# Minibinder design against a DUF192 domain-containing protein

The target is a DUF192 domain-containing protein from Sporomusaceae.

Target sequence: MQLRNLSRSNQVLVEELQVADTVWKRLRGLLGRKQLGENEGMVIVPSNAVHTIGMAFALDLLFLGCDGTILKVEPDVRPWRMRFCWKAHAVVELPAGSLQHLSCQVGEQVAWN

Starting binder: SILKAIAIAAKIQQEIDELKEKEEEEEEDVDEDGVDDMLDSLKEMSEEDVAVVIILLQLNIYNN

Backbone model:
Amino acid sequence: MQLRNLSRSNQVLVEELQVADTVWKRLRGLLGRKQLGENEGMVIVPSNAVHTIGMAFALDLLFLGCDGTILKVEPDVRPWRMRFCWKAHAVVELPAGSLQHLSCQVGEQVAWN
Amino acid sequence: SILKAIAIAAKIQQEIDELKEKEEEEEEDVDEDGVDDMLDSLKEMSEEDVAVVIILLQLNIYNN
């Protein structure tokens, strides 16, 4: 699946988006991975929080509302952390550094398919 | 030990609950330093105890 920025002419943000939409997929998340490829990402849904406990690499995070609006961005979240956005309905996990390259801001709308 | 892991998870959960209350009242940046410090302390625990902490925290996060 792909993640696209609807506010920027459907620009592709993530070419290979994994969707964790079951209890087991959300529990596993990216645990056990050594890295994310630069074209990879994961969306955790439904969720308003994420942890990086026991991970081997850092992430950039997007917190999304129920309509895909970016509510909060968290760059460079290192392992052994938790981050929250209580109004969020989904969290996108990206390779650390992605937010420096990608055009997306709080208030813009994203979607995946 | 599992009892130690349960106690630590409860302390972390209490701190998380306090952050949620502050965010609801202030609607501004949440200071995660207290949670971050507790999570740093988990690095000294066994993998088994850390797994118990993660499971308990995830159950409380999603079970709302």

All structures and binding changes described here are computed predictions, not measurements.

## Helices 2 and 3 at target Trp80, His51 and Arg81

Following K43R, the target is predicted to be bound about as well as by the starting design, which stays the reference. On binder helix 2, Arg43 lies against target Trp80 as the lysine does and adds a hydrogen bond to the target's Pro79 backbone. Its charge also comes near target Arg81, which may cancel the gain.

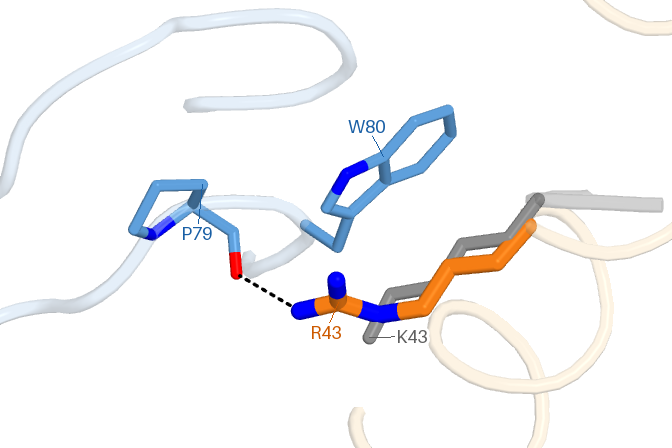
K43R beside Pro79 and Trp80, with the old side chain gray, the new one orange and target residues blue. Throughout, dashed lines are the polar contacts of just the one model drawn; only those that persist from model to model count as bonds in the text.

With Q58E, predicted affinity goes up, and this candidate becomes the reference. Gln58, on binder helix 3, rests against target Leu27 and His51. The glutamate keeps the histidine contact and adds a hydrogen bond to it, so a carboxylate may be the better partner for that ring.

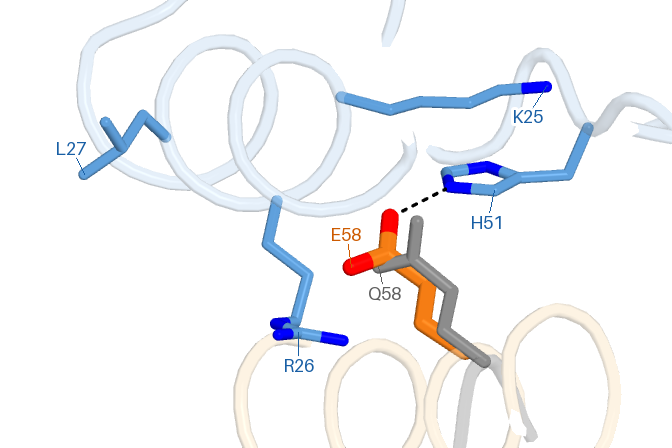
Q58E with target Lys25, Arg26, Leu27 and His51.

Once D36W is made, the modelled interaction is severely undermined. Asp36, on binder helix 2, forms salt bridges with target Arg81 and Arg83, whereas tryptophan only leans on Arg81. The bridge from binder Glu32 to target Lys72 also disappears. Bulk appears to be a poor replacement for negative charge here.

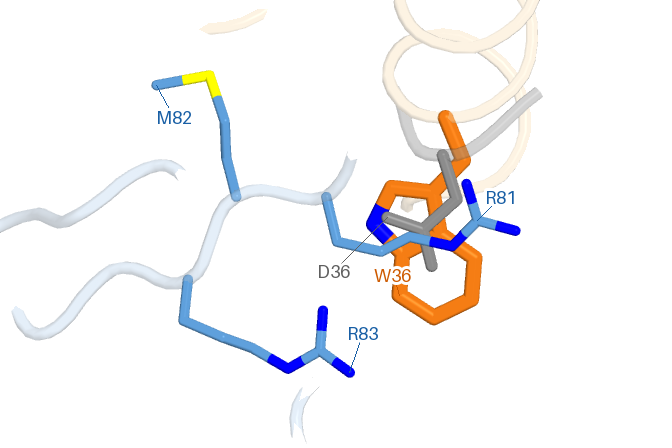
D36W with target Arg81, Met82 and Arg83.

## The flanks of the interface

Following I16Y, E23F and D40W, the target is expected to be bound worse than by the reference. On binder helix 1, Tyr16 keeps target Phe84 but trades Met82 for Trp86 and a hydrogen bond to Asn48, while binder Phe23 touches target Trp86 and Lys87. Target Arg81 loses its salt bridges to binder positions 36 and 40, a plausible cost, though the three substitutions cannot be judged separately.

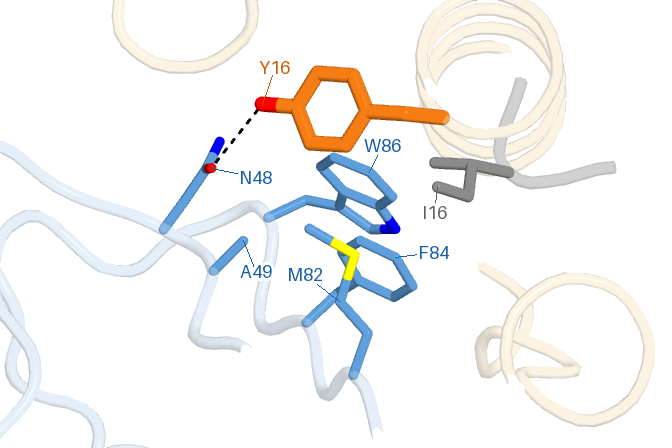
I16Y with target Asn48, Met82, Phe84 and Trp86.

For E32Y, predicted affinity is essentially flat, and the reference stands. Glu32, on binder helix 2, pairs with target Lys72 but sits near the like charge of target Glu74. Tyrosine instead lies against target Arg83 and Phe84 and hydrogen bonds to the Phe84 backbone, apparently an even exchange.

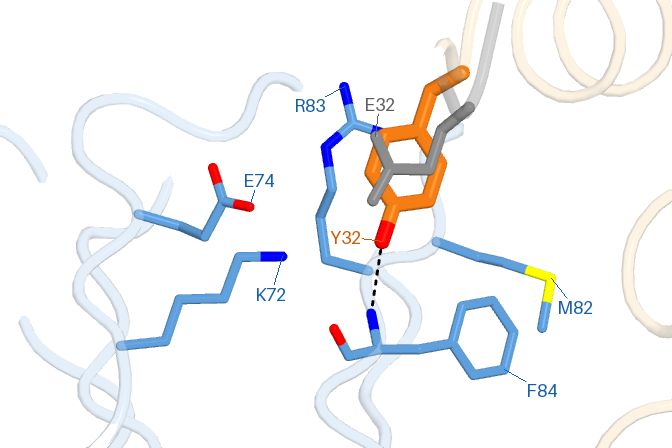
E32Y with target Lys72, Glu74, Arg83 and Phe84.

Once K43R, I54V and Y62A are made, the computed interaction is roughly preserved, and the candidate is set aside. Binder Arg43 again reaches the target's Pro79 backbone, and binder Val54 meets target Ile53 as the isoleucine does. Near the end of helix 3, alanine gives up the contacts of binder Tyr62 with target Thr22 and Lys25. That ring may contribute little, unless the other substitutions mask its loss.

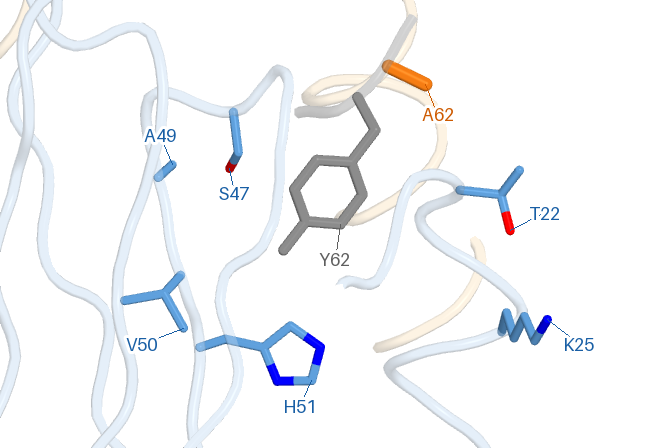
Y62A with nearby target residues, including Thr22, Lys25 and Ser47.

## Helix 1 and the loop around target Trp86

Following E23I, the model has the target bound worse than by the reference. Both side chains touch target Trp86, while binder Glu32 switches its salt bridge from target Lys72 to Arg83. These contacts do not clearly explain the loss, although an acid may suit the positively charged surroundings better.

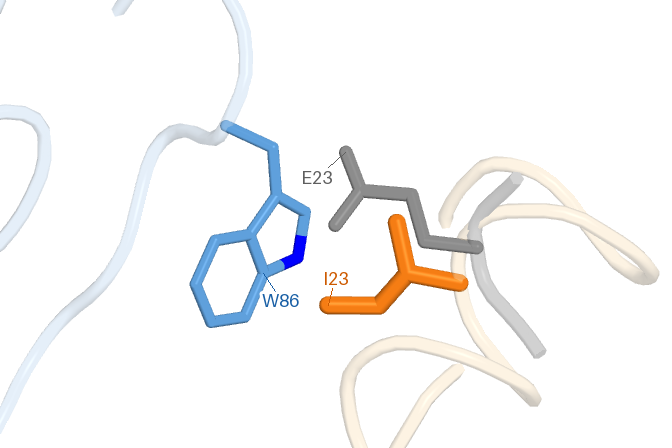
E23I beside target Trp86.

With L19V, predicted affinity is sharply down. Leu19, on binder helix 1, only grazes target Trp86, yet the valine candidate cannot be placed reliably on the target. So slight a contact does not account for the result. Valine is shorter and less favorable in helices, so it may unsettle the binder's own structure.

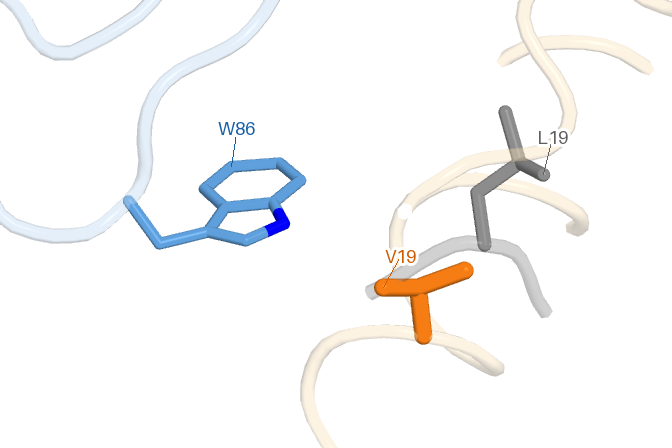
L19V beside target Trp86.

Once V30W is made, the predicted interaction is strengthened, giving a new reference. Position 30 lies in the binder loop between helices 1 and 2 and touches target Trp86 with either side chain. No new partner appears, so the contacts leave the gain unexplained.

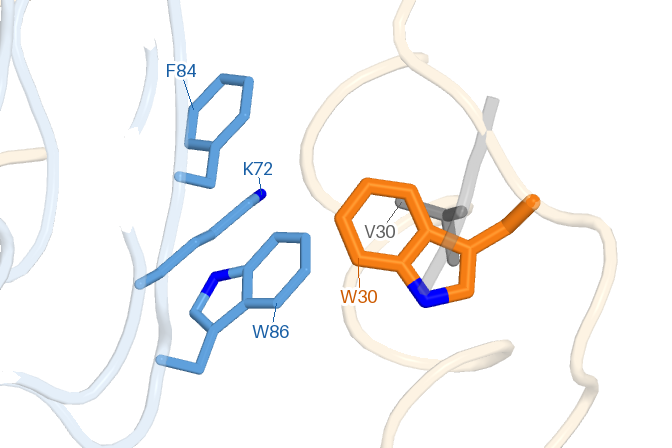
V30W with target Lys72, Phe84 and Trp86.

Following W30L, E32Y and V35L, the target is predicted to be bound better than by the reference, and all three carry forward. Binder Leu30 only brushes target Lys72 and Trp86. Where binder Val35 rests on target Met82, leucine lightly touches both Met82 and Phe84. Binder Tyr32 exchanges the Lys72 salt bridge for a hydrogen bond to the target's Phe84 backbone, and binder Glu23 gains one to the Trp86 backbone. Since E32Y alone was neutral earlier, the benefit may depend on the leucines or on the combination.

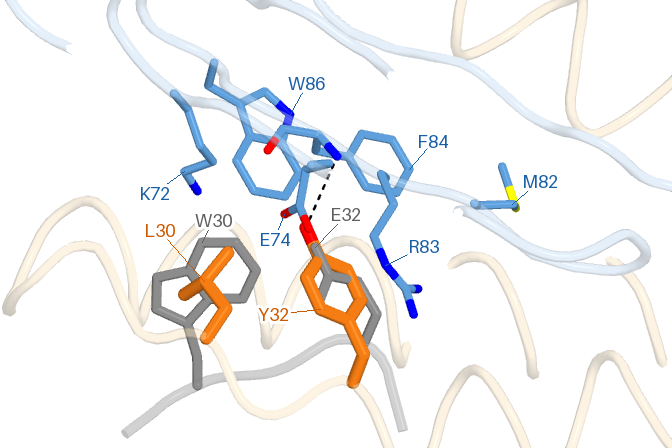
E32Y and W30L with target Lys72, Arg83, Phe84 and Trp86.

## The patch around target Ile53 and Trp80

For L39G, computed affinity falls far below the reference. Leu39, on binder helix 2, nestles against target Ile53, Trp80, Arg81 and Met82, and with glycine no dependable binding arrangement emerges. Removing the side chain probably empties a central hydrophobic contact and may also loosen the helix.

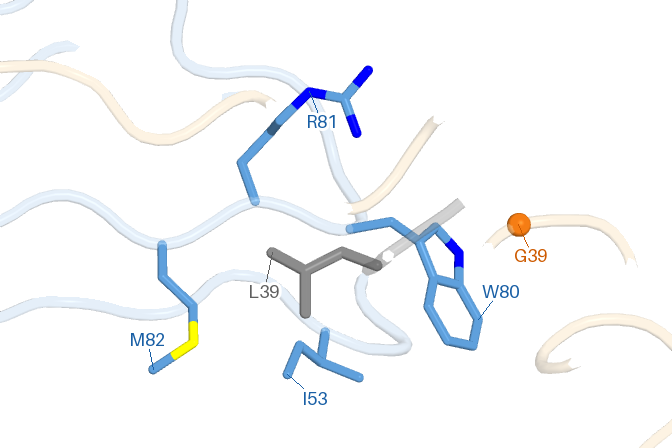
L39G laid onto the reference pose, with target Ile53, Trp80, Arg81 and Met82.

Once L39F is made, the modelled interaction is weakened. Phenylalanine reaches the same target residues as leucine, but binder Leu19 moves from target Trp86 to Phe84. Taken with the glycine result, this suggests a site fitted to leucine's size and shape, where a rigid ring forces adjustments elsewhere.

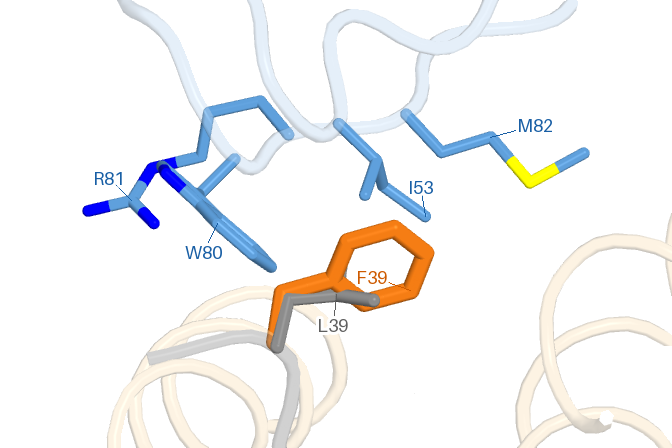
L39F with target Ile53, Trp80, Arg81 and Met82.

Following E23I, D36W and L39V, the target is expected to be bound far worse than by the reference. The binder shifts, and its Val39 retains target Ile53 and Trp80 but misses Arg81 and Met82. Binder position 36 loses its salt bridges, position 23 loses its polar links to target Lys72 and Trp86, and binder Tyr32 loses its hydrogen bond. E23I and D36W are each unfavorable alone, so the share due to L39V is unknown.

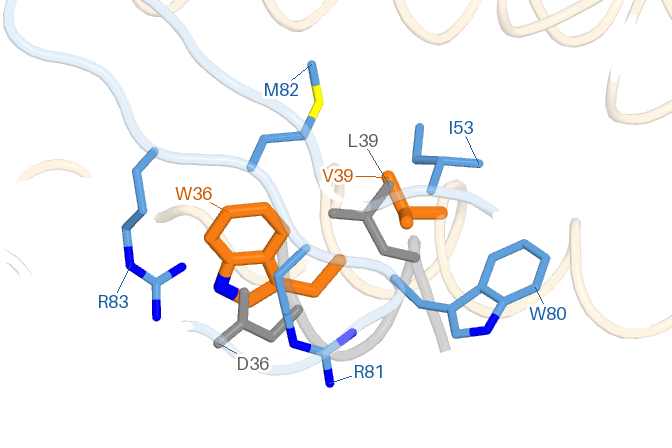
L39V and D36W with target Ile53 and Trp80 through Arg83.

With L19V, L42N and I54T, predicted affinity drops steeply, and no trustworthy placement is found. In the reference, binder Leu19, Leu42 and Ile54 cover target Trp86, Trp80 and Ile53, respectively. Polar asparagine and threonine probably suit these nonpolar partners poorly, but L19V alone could be enough to cause the drop.

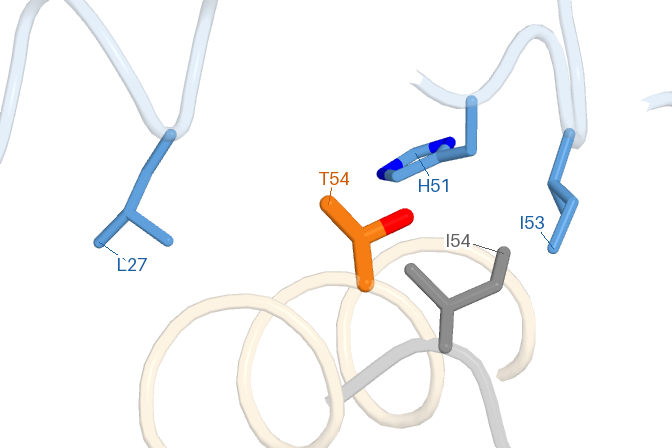
I54T with target Leu27, His51 and Ile53.

## The target's two interface tryptophans and the His51 strand

Once K20I, E23Y and K43S are made, the computed interaction is undermined. Binder Ile20 and Tyr23 still meet target Trp86, and binder Ser43 still meets target Trp80. However, Tyr23 lacks the glutamate's salt bridge to target Lys72 and its hydrogen bond to the Trp86 backbone. This fits the other replacements of Glu23, without isolating the cause.

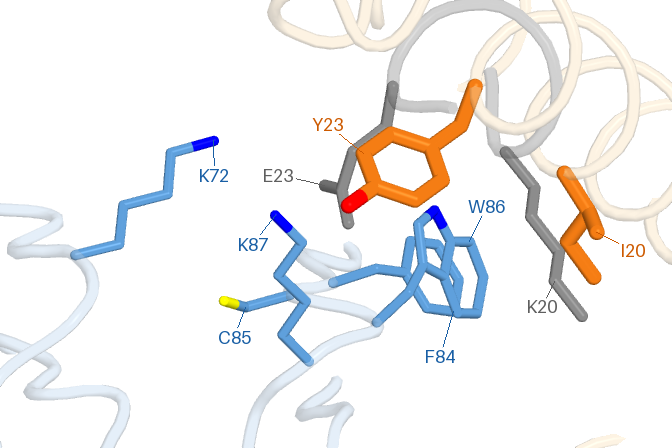
E23Y and K20I with target Lys72 and Phe84 through Lys87.

Following K20R, K43R and I61M, the target is predicted to be bound better, and this candidate takes over as the reference. Binder Arg20 stays on target Trp86, and binder Arg43 adds its bond to the target's Pro79 backbone. On binder helix 3, Ile61 touches target Met82 and Phe84, whereas methionine spans Ala49, Val50, His51 and Met82. Its longer, flexible chain may fit this strand better. K43R alone was neutral earlier, but neither of the other substitutions is tested singly.

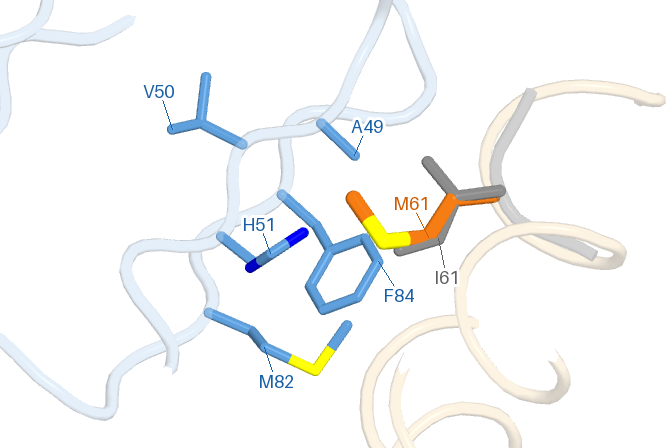
I61M with target Ala49, Val50, His51, Met82 and Phe84.

For V50K, expected affinity is about level, so the reference is kept. At this site on binder helix 3, lysine touches target Trp80 as valine does, presumably through its hydrocarbon stem. Binder Leu39 loses target Ile53 and binder Arg43 loses its hydrogen bond, with no evident net cost.

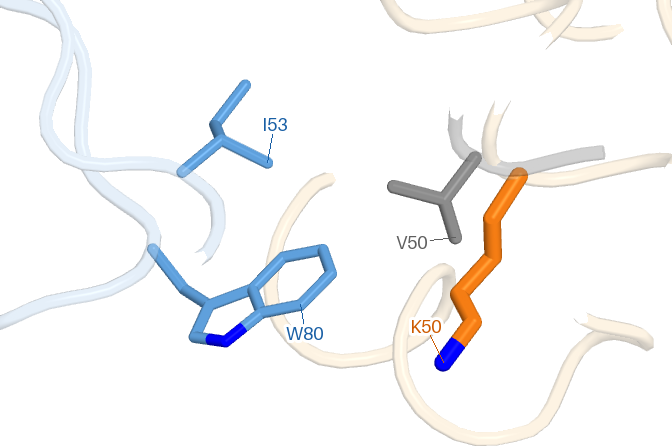
Binder V50K with target Ile53 and Trp80.

## The whole interface

The best design carries K20R, V30L, E32Y, V35L, K43R, Q58E and I61M relative to the start. It is predicted to bind far better than the starting design, with a confidently modelled interface.

Final binder: SILKAIAIAAKIQQEIDELREKEEEEEEDLDYDGLDDMLDSLREMSEEDVAVVIILLELNMYNN

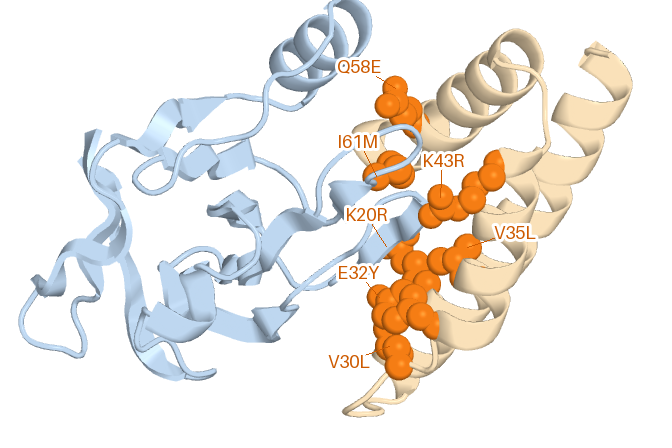
The final complex, with the target pale blue, the binder pale orange and side chains that differ from the start as orange spheres.

The predictions favor nonpolar cover for target Ile53, Trp80, Met82, Phe84 and Trp86. On the binder, that means leucine at 39, supported by Ile16, Leu42 and Ile54, and leucine at 19 despite its modest contact.

They also favor acids around this core: binder Asp36 and Asp40 facing target Arg81, with Asp36 also reaching Arg83; binder Glu58 at target His51 and Arg26; and binder Glu23 at the backbone of target Trp86 and Lys87. Binder Tyr32 and Met61 fit along the target's strands, though their gains appear only in combinations.

Binder positions 43, 50 and possibly 62 tolerate some change. The predictions argue against glycine or phenylalanine at 39, valine at 19, and hydrophobic or aromatic replacements for the acids at 23 and 36.